Designing a minibinder against V-type ATP synthase subunit F

A phenylalanine sits on a loop of our target, V-type ATP synthase subunit F from a Thermoprotei archaeon. Around it lie hydrophobic helices and strands, bordered by arginines. Our binder is a helical protein of 81 residues.

Target: MTIVAIGSDISIESLKILGARVLLVKDIENKDELAQIYSTILDSRAVIIEEELYKVVSNDLENILSTMSRPPLLIVVPNFKKPETDRLKELHERISLAIGVKLKWSK

Starting binder: GTITVRELRRRAQERLDAVDDEDIRESYAEDTDEVLDEFYPGDEDREVSAQEIAEKISPLTDPIAALAAAFLVIVIIMADD

Backbone model:
């Protein structure tokens, strides 16, 4: 079972380097992306999800979790687009570099 | 499962030492220590769970602190095998 992080902001990708499976969402209304999200959640021990995405899917997600005998731990993180801009900008830069390094290593 | 705050610091550092990126290592090391000091000031022997830390994330408004706390949850869950 895995830990899954779901977000639209690149900052969530830092959790991939730290051991989580990351789903970077382009269009939360896309049926294929939603199906992948829900399928991944069913096999997870914990779900880390951005606040904005959680607000969109919360009813469906809560219904899914309520059917599970052992639902994952749900963690909602605040949006990365709020002002703490210098620190967030530094995080974005560090994640962009780390993703580039990991992509080179994976190839 | 539960672990002490002291053991959580140690395991988080262990996990970060395996990360190849120096900037990510340094950023998360600083942020995780700050989060633990904020959540559990001076309470290194307190036993904590993934659920307990996850509940402290909910009221956070700083996304950098929230990511560091989420990393701590990952560390606890992975320690359970």
């Amino acid at each position: 079972m895995t830990i899954v992080a779901i977000g639209s902001d690149i900052s969530i990708e830092s959790l991939k380097i730290l051991g989580a499976r990351v789903l970077l969402v382009k269009d939360i209304e896309n049926k294929d992306e939603l199906a992948q999200i829900y399928s991944t959640i069913l096999d997870s021990r914990a779900v880390i999800i951005e606040e904005e995405l959680y607000k969109v899917v919360s009813n469906d997600l809560e219904n899914i979790l309520s059917t599970m005998s052992r639902p994952p731990l749900l963690i909602v993180v605040p949006n990365f687009k709020k002002p703490e801009t210098d620190r967030l900008k530094e995080l974005h830069e560090r994640i962009s570099l780390a993703i580039g390094v990991k992509l080179k290593w994976s190839k | 499962g539960t672990i002490t705050v002291r053991e959580l610091r140690r395991r988080a550092q262990e996990r970060l030492d395996a990360v190849d990126d120096e900037d990510i290592r340094e950023s998360y090391a600083e942020d995780t220590d700050e989060v633990l000091d904020e959540f559990y000031p001076g309470d290194e022997d307190r036993e904590v769970s993934a659920q307990e830390i996850a509940e402290k994330i909910s009221p956070l408004t700083d996304p950098i602190a929230a990511l560091a706390a989420a990393f701590l949850v990952i560390v606890i869950i992975m320690a359970d095998d």

Every structure here is modelled, and every verdict on binding is a prediction drawn from the modelled interface, not a measurement. Each step mutates the binder and is compared with the baseline, the best design so far.

Step 1. Problem: Is D21S a good or bad idea for binding? Solution: Neither; predicted binding holds steady. The loop aspartate rests against target A98, which serine only grazes. That contact seems to matter little, and D21 stays.

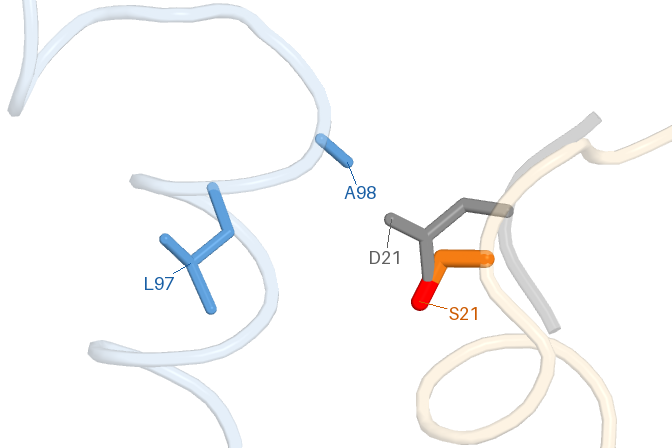
D21S beside target L97 and A98, with the old side chain gray, the new one orange and target residues blue. Each close-up shows one of several predicted models, with close polar atoms joined by dashes; the text follows the consensus of the predictions, so the two can differ.

Step 2. Problem: Does Y28V sacrifice binding strength? Solution: Yes, predicted strength falls. From helix 2, tyrosine hydrogen-bonds to target S14 and lies against target L18. Valine, short and without a hydroxyl, loses the bond and hardly reaches L18, which probably explains the drop. Y28 stays.

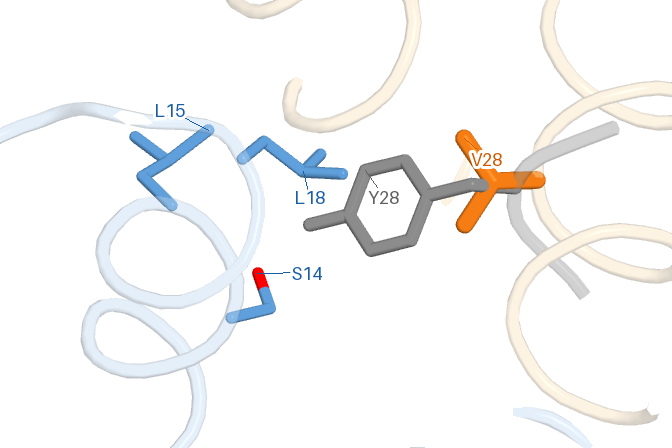
Y28V with target S14, L15 and L18.

Step 3. Problem: Would you expect A54H to destabilise the complex? Solution: Yes, the model suggests so. This helix 3 alanine meets target strand residues L73 and I75. Histidine keeps I75 and hydrogen-bonds to the backbone of target L74, but loses L73. A polar ring may suit this greasy surface poorly. A54 stays.

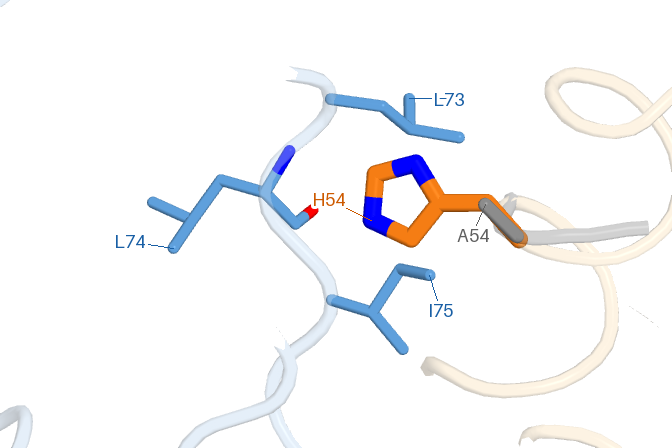
A54H with target L73, L74 and I75.

Step 4. Problem: How does I74W fare against the baseline? Solution: It is predicted to fare worse. On helix 4, isoleucine nestles against target I3 and I48. Tryptophan keeps I3 but trades I48 for target L18 and G19, perhaps because it is too bulky for the original spot. I74 stays.

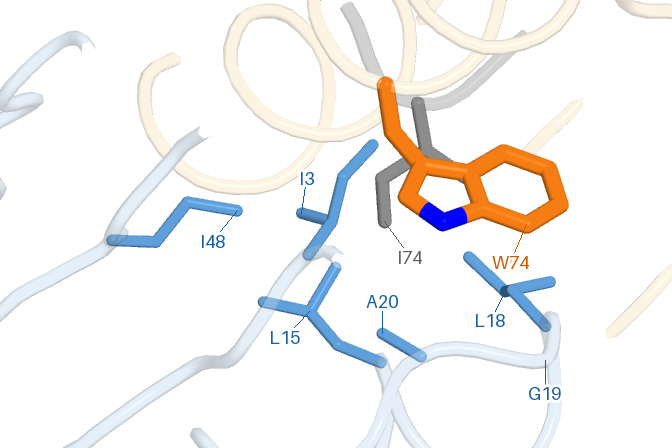
I74W with target I3, L18, G19 and I48.

Step 5. Problem: Is L67Q a good idea? Solution: It makes little difference to predicted binding. The helix 4 leucine touches target S11, L15 and the loop phenylalanine, F80. Glutamine retains only F80, so the other contacts appear dispensable here. L67 stays.

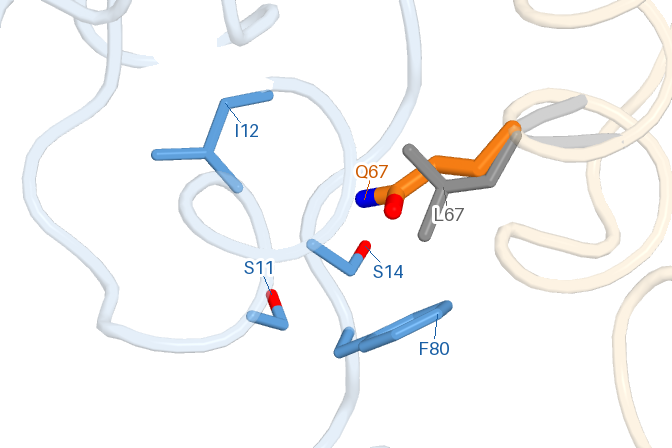
L67Q near target S11, S14 and F80, with the old binder laid onto the new pose.

Step 6. Problem: Does R15N cost binding strength? Solution: No, computed strength is preserved. The helix 1 arginine hydrogen-bonds to the backbone of target L18, while the shorter asparagine makes no lasting contact. Water may replace such a bond cheaply. R15 stays.

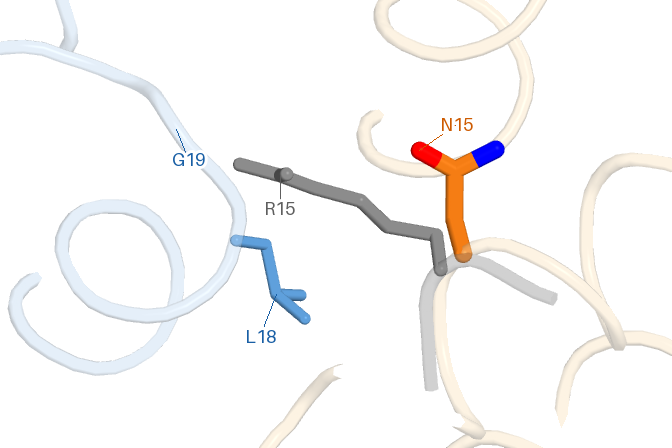
R15N with target L18 and G19.

Step 7. Problem: Would you expect D31E/A66G to destabilise the complex? Solution: No, it is predicted to be more stable. On helix 2, aspartate only brushes target R87, whereas the longer glutamate forms a salt bridge with it. On helix 4, glycine largely gives up alanine's contact with target V77 and P78. Elsewhere, binder E26 pairs with target R94 and binder S27 meets target I95. Neither mutation is tested alone, so neither can claim the gain. Both enter the baseline.

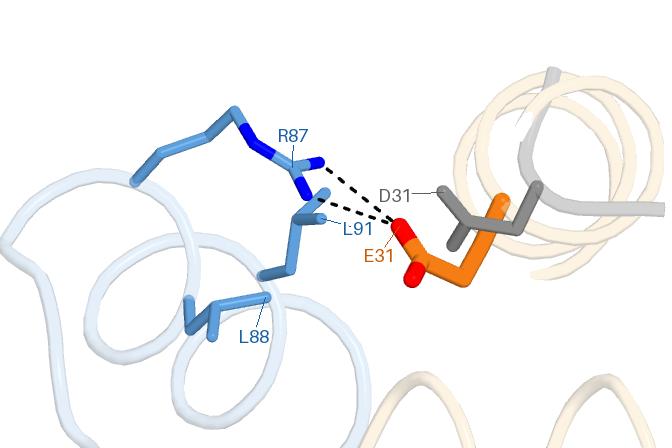
D31E with target R87, L88 and L91.

Step 8. Problem: How does S27I compare with the baseline? Solution: It fares better in the prediction. The helix 2 serine touches just target I95; isoleucine also reaches target L91 and R94. A branched hydrocarbon plausibly covers this largely nonpolar helix face better than a small hydroxyl does. S27I is carried forward.

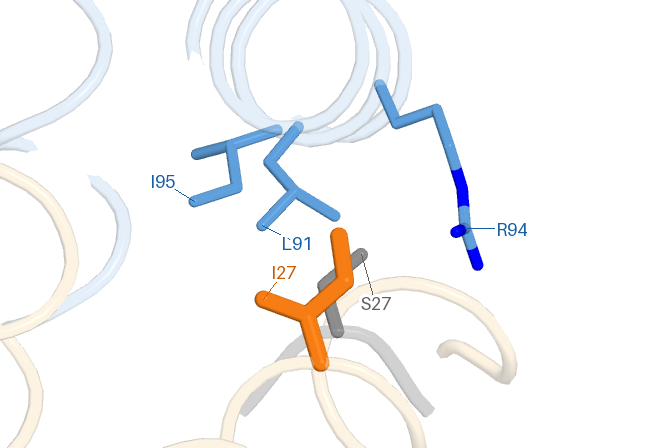
S27I with target L91, R94 and I95.

Step 9. Problem: A70L, good idea or bad? Solution: Bad for predicted binding, which drops sharply. The helix 4 alanine sits against target I48, and leucine adds target L15, V77 and F80. But the pose shifts, and helix 2 loses its contact with target A98 and the salt bridge from E26 to target R94. The extra bulk probably props the binder out of position. A70 stays.

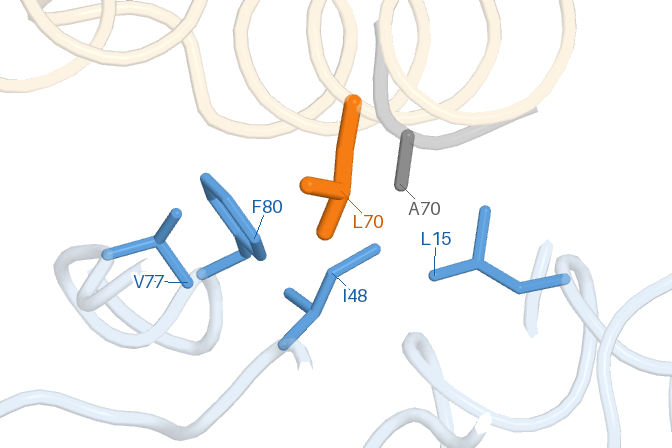
A70L with target L15, I48, V77 and F80.

Step 10. Problem: Does A70R sacrifice binding strength? Solution: Yes, modelled strength declines. Arginine leaves target I48 for L15 and F80, and hydrogen-bonds to the backbone of target P78. Again the pose shifts and the same helix 2 contacts go, suggesting that size is the shared difficulty. The baseline stands.

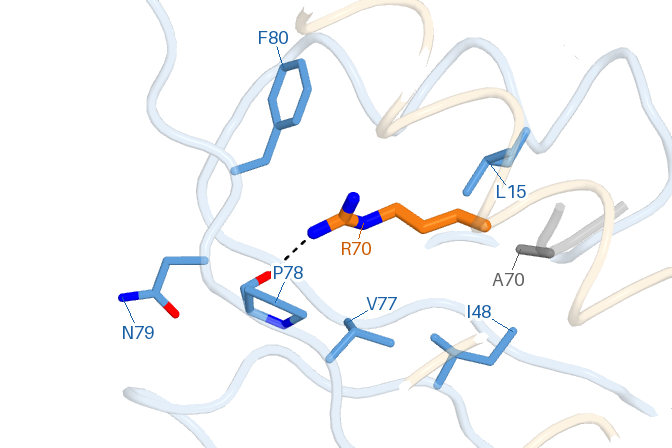
A70R with target L15, I48, P78 and F80.

Step 11. Problem: Should I64M destabilise the complex? Solution: No, the model has it stabilised. Near the start of helix 4, isoleucine contacts target L88, L91 and H92. Methionine keeps L91 and reaches target F80 and I95 instead, while binder P63 takes up L88. The flexible, unbranched chain may fit better between the target's loop and helix. I64M joins the baseline.

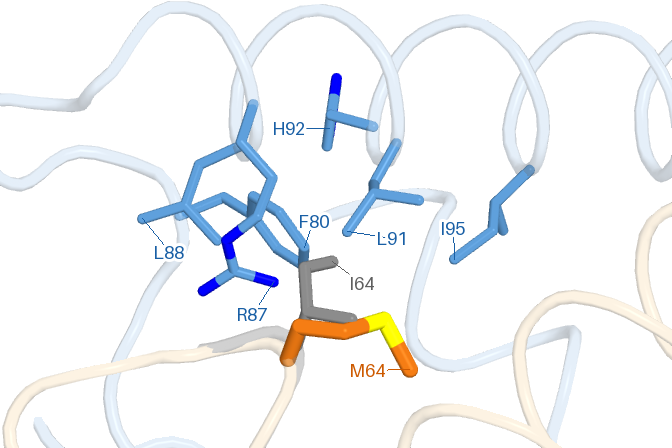
I64M with target F80, L88, L91, H92 and I95.

Step 12. Problem: How does A70L fare on this updated baseline? Solution: Far worse, by prediction. Leucine again extends beyond target I48 to L15, V77 and F80, while helix 2 lets go of target I95 and A98 and E26 loses its salt bridge. Methionine at 64 apparently makes no room for it. A70 stays.

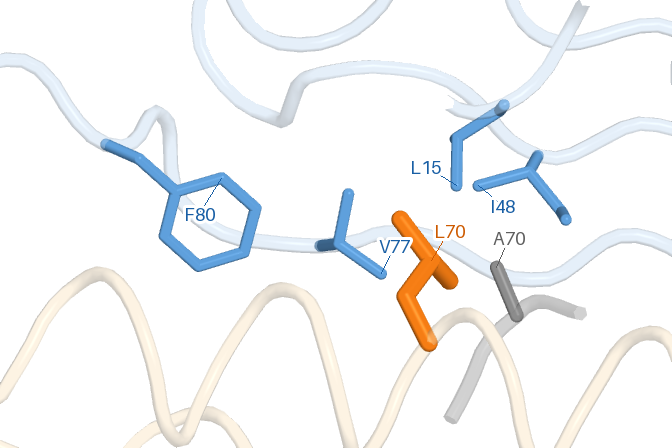
A70L with target L15, I48, V77 and F80.

Step 13. Problem: Is L67M good or bad for binding? Solution: Neither; expected affinity is about the same. Methionine keeps target L15 and exchanges target F80 for I12. Glutamine is also tolerated here, so no particular contact seems essential. L67 stays.

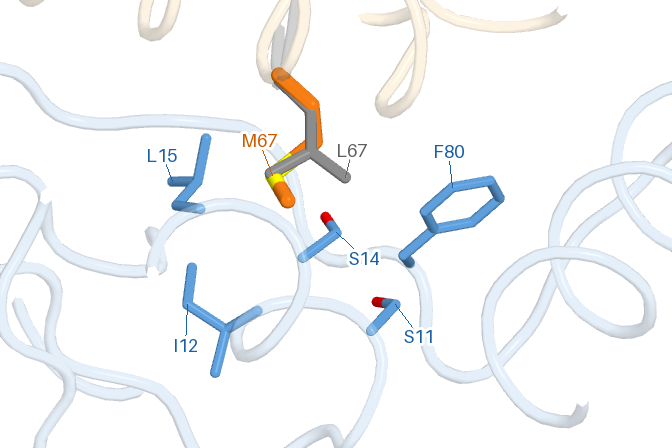
L67M with target I12, L15 and F80.

Step 14. Problem: Does F71M give up binding strength? Solution: Yes, a great deal of predicted strength. Both side chains touch target L18 from helix 4, so the local contact does not explain it. Elsewhere, binder I24 loses target I95 and A98, and E26 loses target R94. The rigid ring may help hold helix 2 in place. F71 stays.

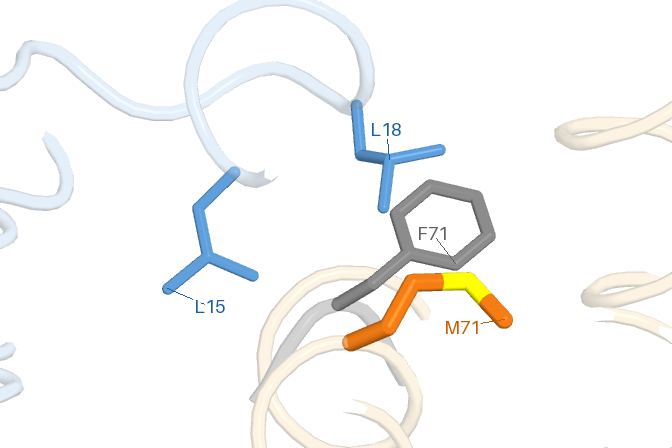
F71M with target L15 and L18.

Step 15. Problem: Would you expect G66E to destabilise the complex? Solution: Yes, and severely, in the model. Glycine just skims target V77 and P78; glutamate presses against both and hydrogen-bonds to target N79. Yet helix 2 loses target I95, A98 and the E26 salt bridge. A long, charged side chain probably crowds this loop and disturbs the wider fit. G66 stays.

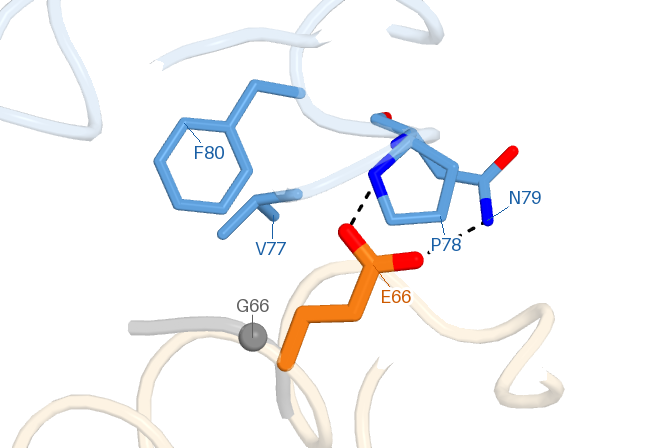
G66E with target V77, P78 and N79.

Step 16. Problem: How does M78E fare against the baseline? Solution: About equally, as computed. Near the end of helix 4, methionine touches target I3 and G19, while glutamate only grazes G19. New contacts from binder R15 to target I17 and L18 may compensate. M78 stays.

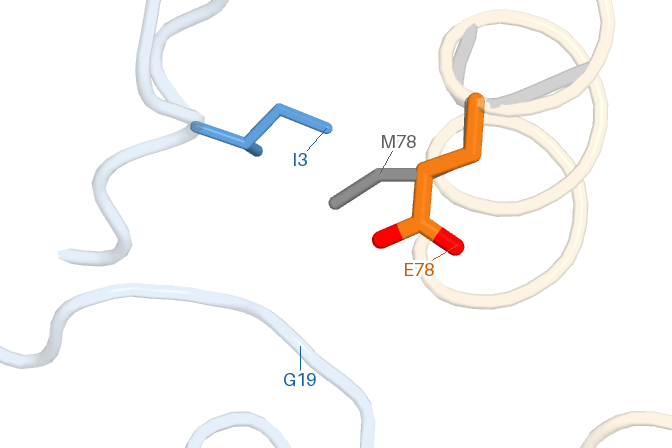
M78E with target I3 and G19.

Step 17. Problem: Is I24R/L67V a good idea? Solution: No, predicted binding drops steeply. On helix 2, isoleucine lies against target I95 and A98; arginine abandons them for target I17. Valine at 67 keeps target F80 but loses L15. Binder E26 and I27 also lose target R94. Putting a charge at a hydrophobic contact is a plausible cause, but the mutations are not tested separately. Neither is kept.

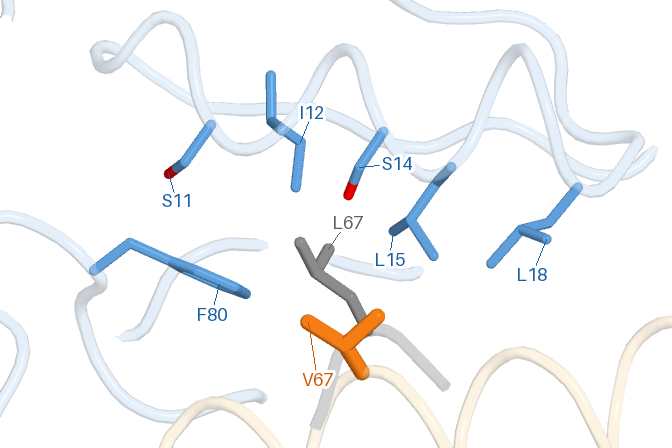
L67V with target S11, I12, L15 and F80.

The best design is the baseline from step 11. It carries S27I/D31E/I64M/A66G, has a confidently modelled interface, and is predicted to bind far better than the start.

Final binder: GTITVRELRRRAQERLDAVDDEDIREIYAEETDEVLDEFYPGDEDREVSAQEIAEKISPLTDPMAGLAAAFLVIVIIMADD

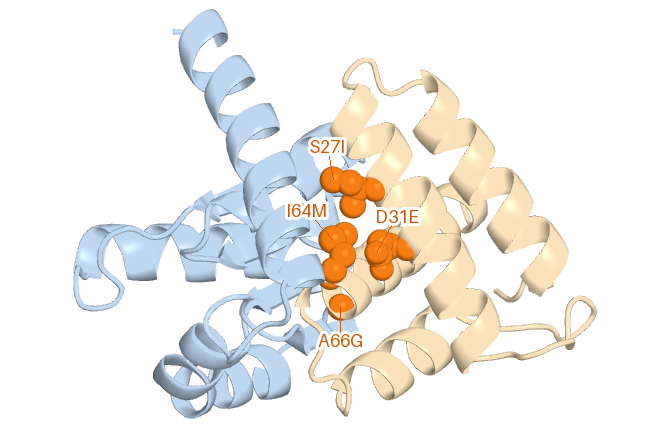
The final complex, with the target pale blue, the binder pale orange and side chains that differ from the start as orange spheres.

What does this target want? The predictions favor hydrophobic binder side chains against its L91, I95 and A98: isoleucine at 27, methionine at 64 and, less certainly, isoleucine at 24. They favor aromatic Y28 and F71 beside target L18, and compact I74 against target I3 and I48. In the final model, binder acids meet the bordering arginines: D23 and E26 at R94, E31 and D62 at R87, and D80 and D81 at R45.

Binder positions 15, 21, 67 and 78 tolerate the single mutations tried, whereas 54, 66 and 70 are best kept small. Above all, the predictions argue against added bulk that gains local contacts while loosening helix 2 from the target.